Mutating a Minibinder Against a Helix-Turn-Helix Domain Protein

A tyrosine on a short strand marks the binding site of this target, a helix-turn-helix domain protein from Desulfocurvibacter africanus. Just beyond it begins a helix bearing histidine, valine, leucine and threonine, and an acidic tail lies nearby. All structures were computed, and each effect came from comparing predicted interfaces rather than from measurement.

Target sequence: MSAPTTKHQVVEHEGKTLYVLVPVEEYRELERLRAGEEPTYPHEVVERLTEGKSLVRAWREYRGLTQEDMATRLGITIPAYQRMEQPGRNLRLGTLKRLAKALEVRVDHLILDDDEDEDAA

Starting binder, 69 residues: SNKVEVLGVKIRIEKTEDGILFRFLIRKKRGKKELEQEIDLYFSKKDSKNEAKKKAFKTLAIILKIIEQ

The binder met the site with its first strand and its helix. Its Val9 formed a backbone hydrogen bond with target Tyr41, its Ile11 lay against target Tyr41 and Leu112, and its Arg12 made a salt bridge with target Glu38. Each round mutated the template, meaning the best binder so far, and was judged against it.

Round 1. Due to F57V, the predicted interaction was undermined. Phe57, on the binder's helix, had covered target Leu49, Thr50 and Leu112, whereas the valine variant could not be placed reliably. Valine is probably too short to span this largely nonpolar patch. The template kept its phenylalanine.

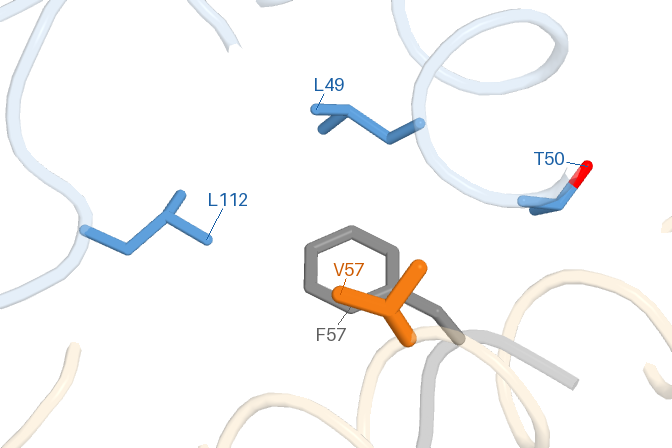
F57V beside target Leu49, Thr50 and Leu112, with the old side chain in gray, the new one in orange and target residues in blue. The close-ups each come from a single predicted structure, whose polar contacts are dashed; the text follows the consensus of the predictions, so the two can differ.

Round 2. As a result of L25Q, predicted affinity held. Leu25, on the binder's second strand, had no lasting contact with the target, and glutamine only grazed target Glu38. The position seemed too peripheral for added polarity to matter, and the mutation was not kept.

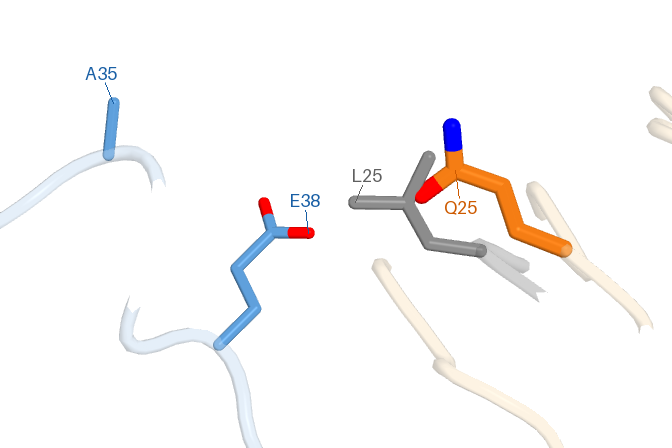
L25Q with target Ala35 and Glu38.

Round 3. Here K10Y lowered predicted binding and was discarded. Lys10, on the binder's first strand, had rested against target Thr40. With tyrosine, no dependable arrangement of the complex emerged. A broad, rigid ring may fit poorly where a flexible chain had lain.

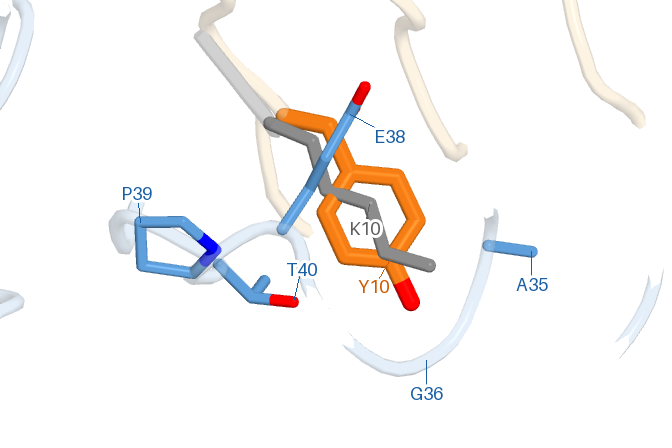
K10Y near target Glu38, Pro39 and Thr40.

Round 4. With E14K, F57M and E68R together, the modelled interaction was about as strong as before, although the binder shifted position. Binder residue 14 stayed clear of the target. Met57 retained target Thr50 but lost the leucines that phenylalanine had reached, while binder residue 68 traded a hydrogen bond to target His43 for a salt bridge with Glu47. Gain and loss may have cancelled. None was adopted.

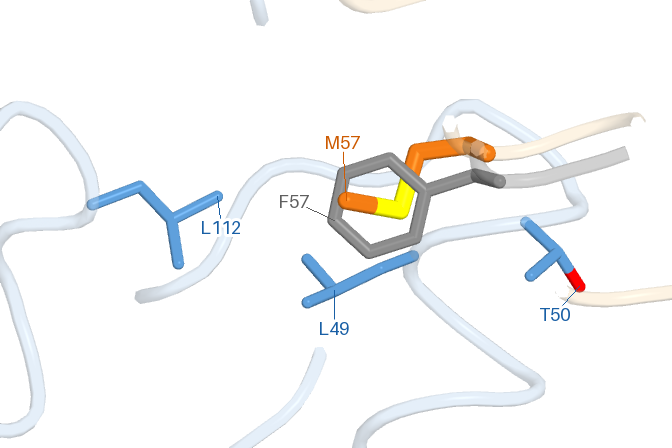
F57M beside target Leu49, Thr50 and Leu112.

Round 5. As a result of K10I, expected affinity stayed level. Isoleucine preserved the contact with target Thr40 and also reached Glu38. Lysine's charge thus appeared dispensable in this setting, but replacing it brought no advantage, and Lys10 remained in the template.

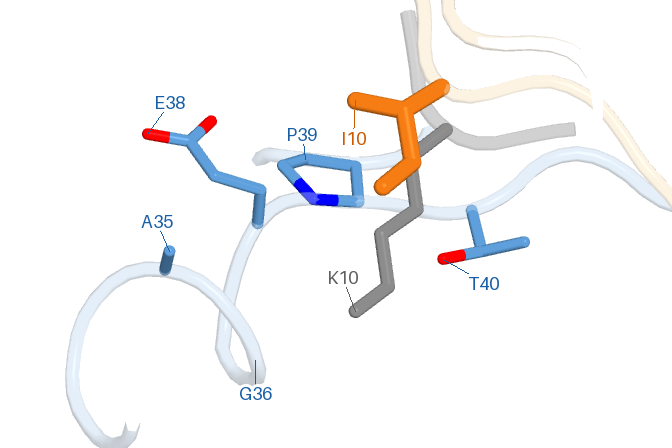
K10I near target Glu38, Pro39 and Thr40.

Round 6. Here A61G raised predicted binding greatly. Ala61, on the binder's helix, had pressed against target Thr50. Glycine hardly reached that residue, and the neighboring binder Leu60 now settled against it. Glycine usually destabilizes a helix, but removing the methyl group plausibly let this one seat better on the target. The variant became the template.

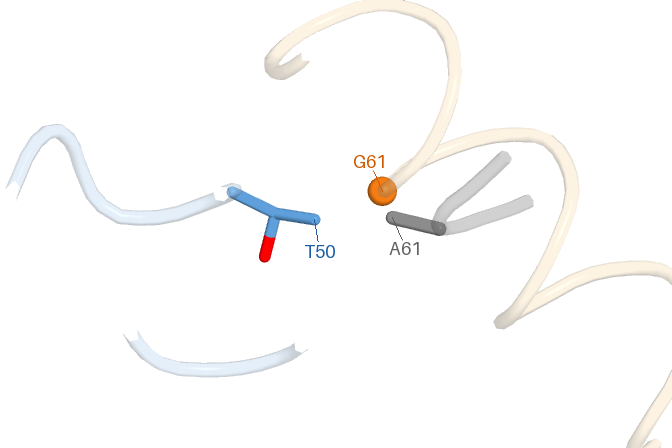
A61G opposite target Thr50.

Round 7. Due to V6T, L7T and I11Y, the predicted interaction was severely undermined. On the binder's first strand, Val6 had met target His43, Leu7 had brushed Pro42 and His43, and Ile11 had lain against Tyr41 and Leu112. The variant had no trustworthy placement. Added polarity or crowding by the tyrosine could explain this, but the mutations were not separated, and all were dropped.

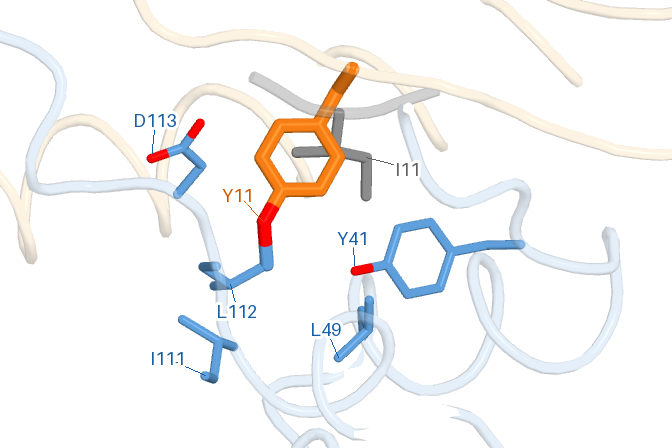
I11Y among target Tyr41, Leu49, Ile111, Leu112 and Asp113.

Round 8. As a result of L7V, G8F and F57A, predicted affinity decreased sharply, and the binder's position became uncertain. Its Leu7 and Gly8 had skimmed the target around Pro42 and His43, while Phe57 had covered target Leu49 and Leu112. Removing that ring echoed round 1, although new bulk at position 8 may also have interfered. The template was unchanged.

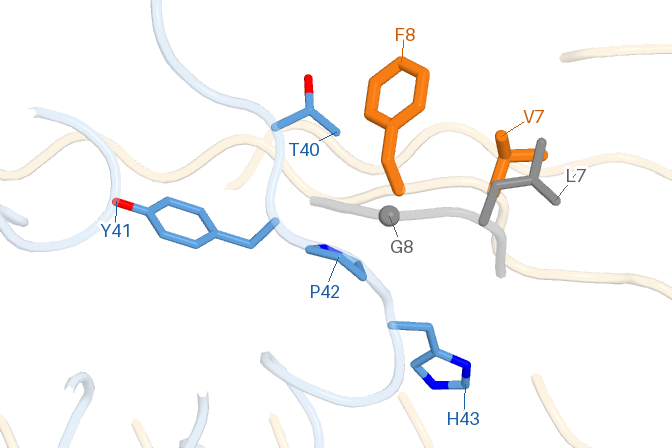
G8F and L7V, overlaid on the template's pose, beside target Thr40, Tyr41, Pro42 and His43.

Round 9. Here K49A and L64F, both on the binder's helix, kept predicted binding steady. Alanine gave up the lysine's salt bridges with target Asp113 and Asp115. Where Leu64 had only grazed target His43 and Val46, phenylalanine leaned on both and on Thr50, which binder Phe57 also regained. Better packing may have offset the lost charge pairing. The pair was not retained.

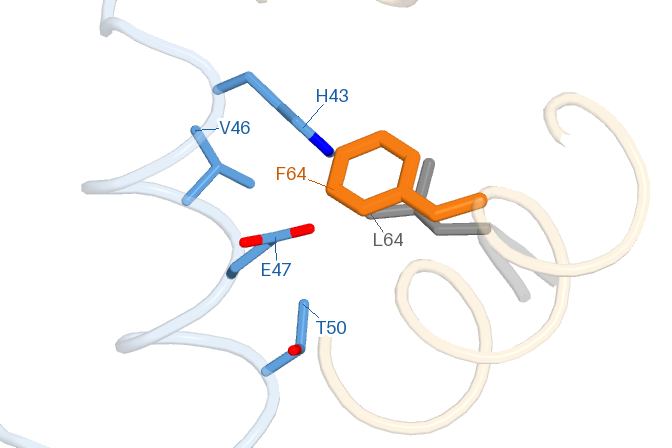
L64F beside target His43, Val46, Glu47 and Thr50.

Round 10. Due to G8D, the modelled interaction was reinforced. Gly8, on the binder's first strand, had only lightly touched the target from Thr40 to His43, whereas aspartate rested against Thr40. A short polar side chain may suit this threonine, adding contact without much bulk. Asp8 entered the template.

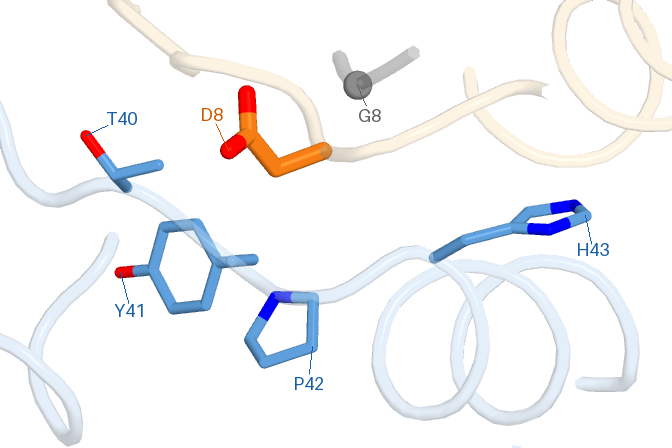
G8D beside target Thr40, Tyr41, Pro42 and His43.

Round 11. As a result of K10I and K49R, expected affinity decreased. Binder residue 10 left target Thr40 for Glu38. Binder Lys49 had been only loosely associated with the acidic tail in this template, and arginine formed a salt bridge with target Asp113. Losing Thr40, which isoleucine had retained in round 5, may have outweighed that bridge. Neither mutation was kept.

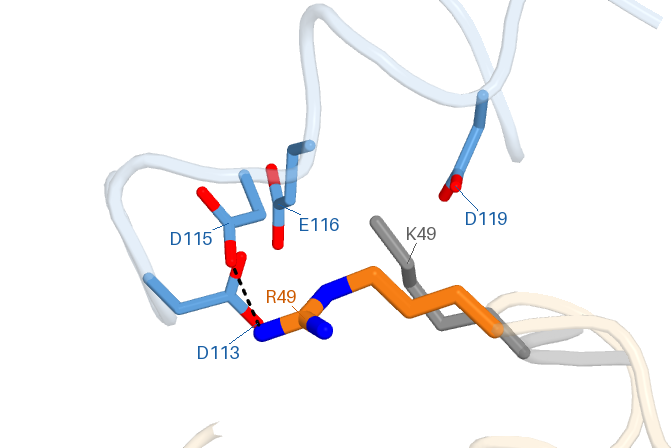
K49R near target Asp113, Asp115, Glu116 and Asp119.

Round 12. Here K49R and L64F raised predicted binding. Arginine again paired with target Asp113, and phenylalanine replaced leucine's glancing contacts with packing against target His43, Val46, Glu47 and Thr50, though binder Leu60 let go of Val46. Comparison with round 9 suggested that the larger ring paid off when a positive charge still faced the tail, but neither mutation was tested alone. Both joined the template.

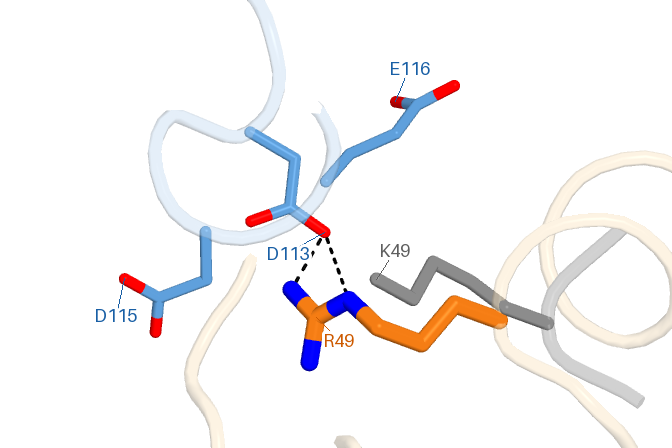
K49R near target Asp113, Asp115 and Glu116.

Round 13. Due to D8E, K10S and I20T, the predicted interaction was weakened. Glutamate met target Thr40 as aspartate had, but serine only brushed Glu38, Pro39 and Thr40, giving up lysine's firmer contact. Binder residue 20, on the second strand, had no stable target contact in either form. Serine may have been too short, although the other mutations could have contributed. All were rejected.

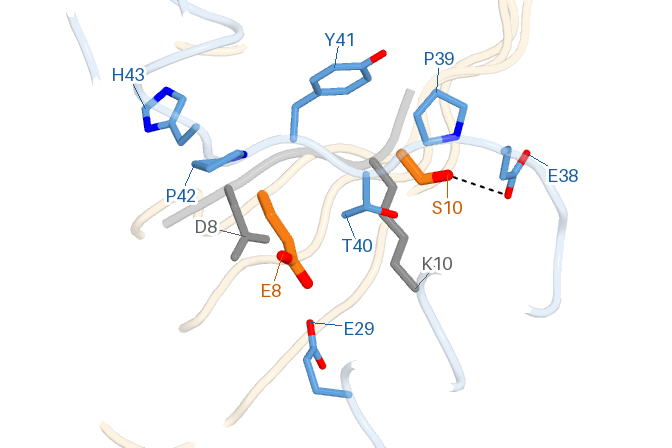
D8E and K10S along target Glu38, Pro39, Thr40, Tyr41, Pro42 and His43.

Round 14. As a result of I13V, computed affinity held. On the binder's first strand, valine lay against target Leu112 and Asp113 just as isoleucine had. The extra carbon apparently contributed little, and the template retained Ile13.

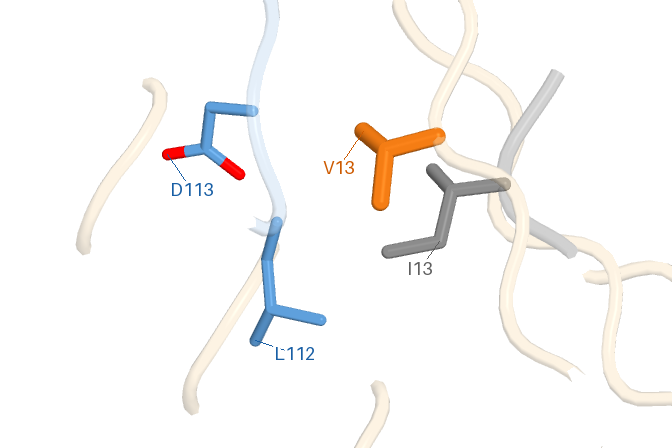
I13V beside target Leu112 and Asp113.

Round 15. Here V6I, I13V and K53Q raised predicted binding. Ile6 preserved valine's packing and backbone hydrogen bond with target His43, and Val13 kept its predecessor's contacts. On the binder's helix, residue 53 exchanged a salt bridge with target Glu116 for contact with Leu112. Since I13V alone had been neutral, the gain probably involved Ile6 or Gln53, perhaps through closer packing. All three were carried forward.

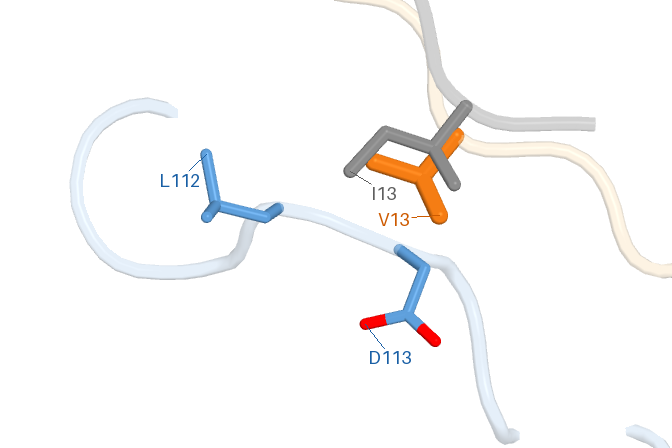
I13V, with target Leu112 and Asp113 drawn alongside.

Round 16. With E68R, the modelled interaction was about as strong as before. Glu68, near the end of the binder's helix, had sat close to the like-charged target Glu47. Arginine formed a salt bridge with it and a hydrogen bond to His43. However, binder Ile6 lost its backbone bond to His43 and Phe64 lost its contact there, possibly cancelling the benefit. The template kept Glu68.

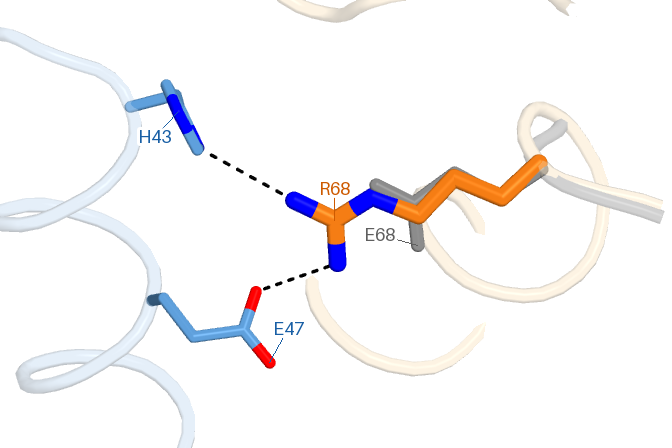
E68R near target His43 and Glu47.

Round 17. As a result of L60W, predicted affinity decreased steeply. Binder Leu60 had rested on target Thr50. Tryptophan reached Val46 as well, as did binder Phe57, but Ile6 and Leu7 lost their backbone bonds to target His43, and Arg12 no longer lay against Glu38. The large ring probably wedged the binder's strand away from the target. Leucine was retained.

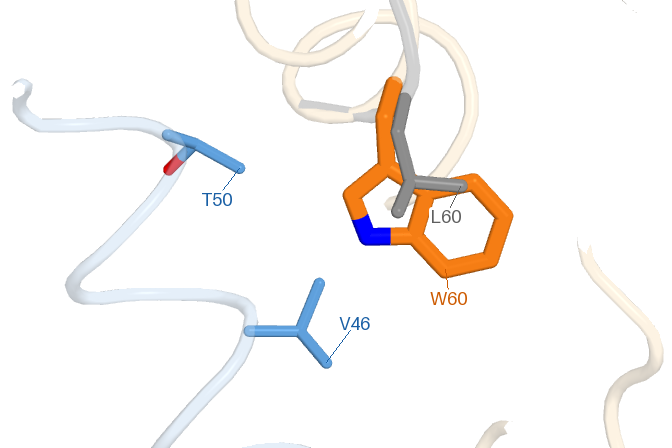
L60W beside target Val46 and Thr50.

Round 18. Here L60Q and F64L lowered predicted binding greatly, leaving the binder without a reliable placement. Its Leu60 had met target Thr50, and its Phe64 had covered His43 and Val46. Earlier templates had tolerated Leu64, so a polar glutamine in this packed region was the likelier cause, though it was not tested alone. Both were discarded.

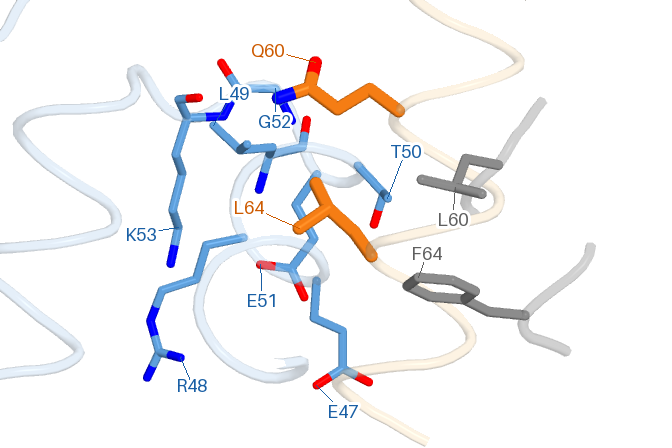
F64L and L60Q, overlaid on the template's pose, with target Glu47, Arg48, Leu49 and Thr50.

Round 19. With E5K, K29R and E68R, the predicted interaction was essentially undisturbed. Binder residues 5 and 29, on the first and second strands, stayed out of the interface. Arg68 again replaced repulsion from target Glu47 with a salt bridge, and binder Phe64 again lost His43, suggesting the same trade as in round 16. The mutations were not adopted.

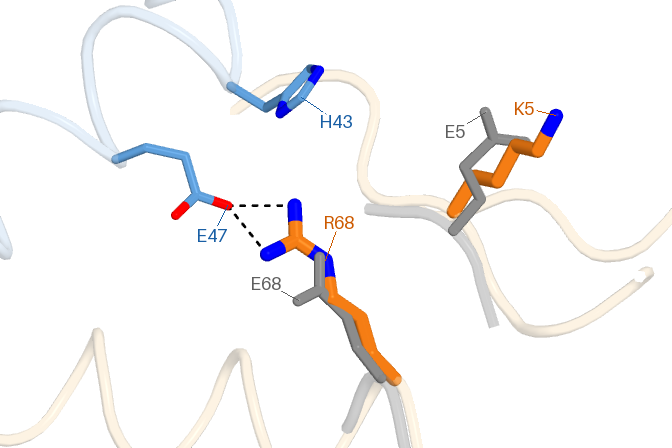
E68R and E5K, with target His43 and Glu47.

The best design was the template established in round 15, carrying V6I, G8D, I13V, K49R, K53Q, A61G and L64F. Its interface was modelled with confidence, and it was predicted to bind far better than the starting binder.

Final sequence: SNKVEILDVKIRVEKTEDGILFRFLIRKKRGKKELEQEIDLYFSKKDSRNEAQKKAFKTLGIIFKIIEQ

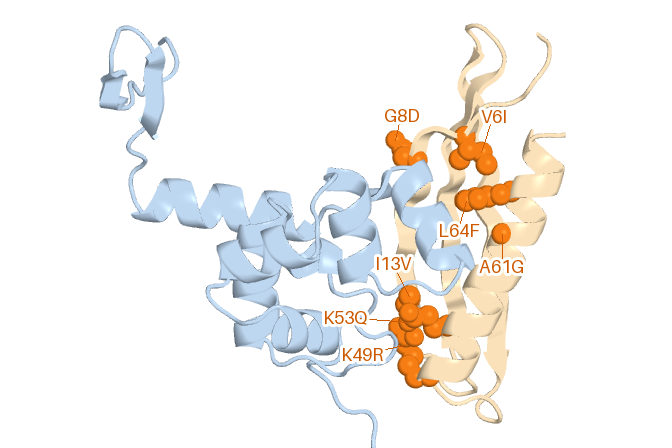
The final complex, with the target in pale blue, the binder in pale orange and side chains that differ from the start as orange spheres.

For this target, the predictions favored a binder strand whose backbone bonded to target Tyr41 and His43, with aliphatic side chains at binder positions 6, 11 and 13. Aspartate at binder position 8 and lysine at 10 suited target Thr40, while Arg12 paired with target Glu38. On the binder's helix, they favored Phe57 over target Leu49, Thr50 and Leu112, a medium-sized nonpolar Leu60, and glycine at 61 to leave room for Thr50. Phe64 against target His43 and Val46, Arg49 facing Asp113, and Gln53 beside Leu112 were favored as parts of combinations.

The predictions argued against a small side chain at binder position 57, tyrosine at 10, tryptophan at 60 and, less certainly, a polar residue at 60. They also gave no reason to pursue a salt bridge to target Glu47, or any added contact, at the cost of the binder's hold on target His43.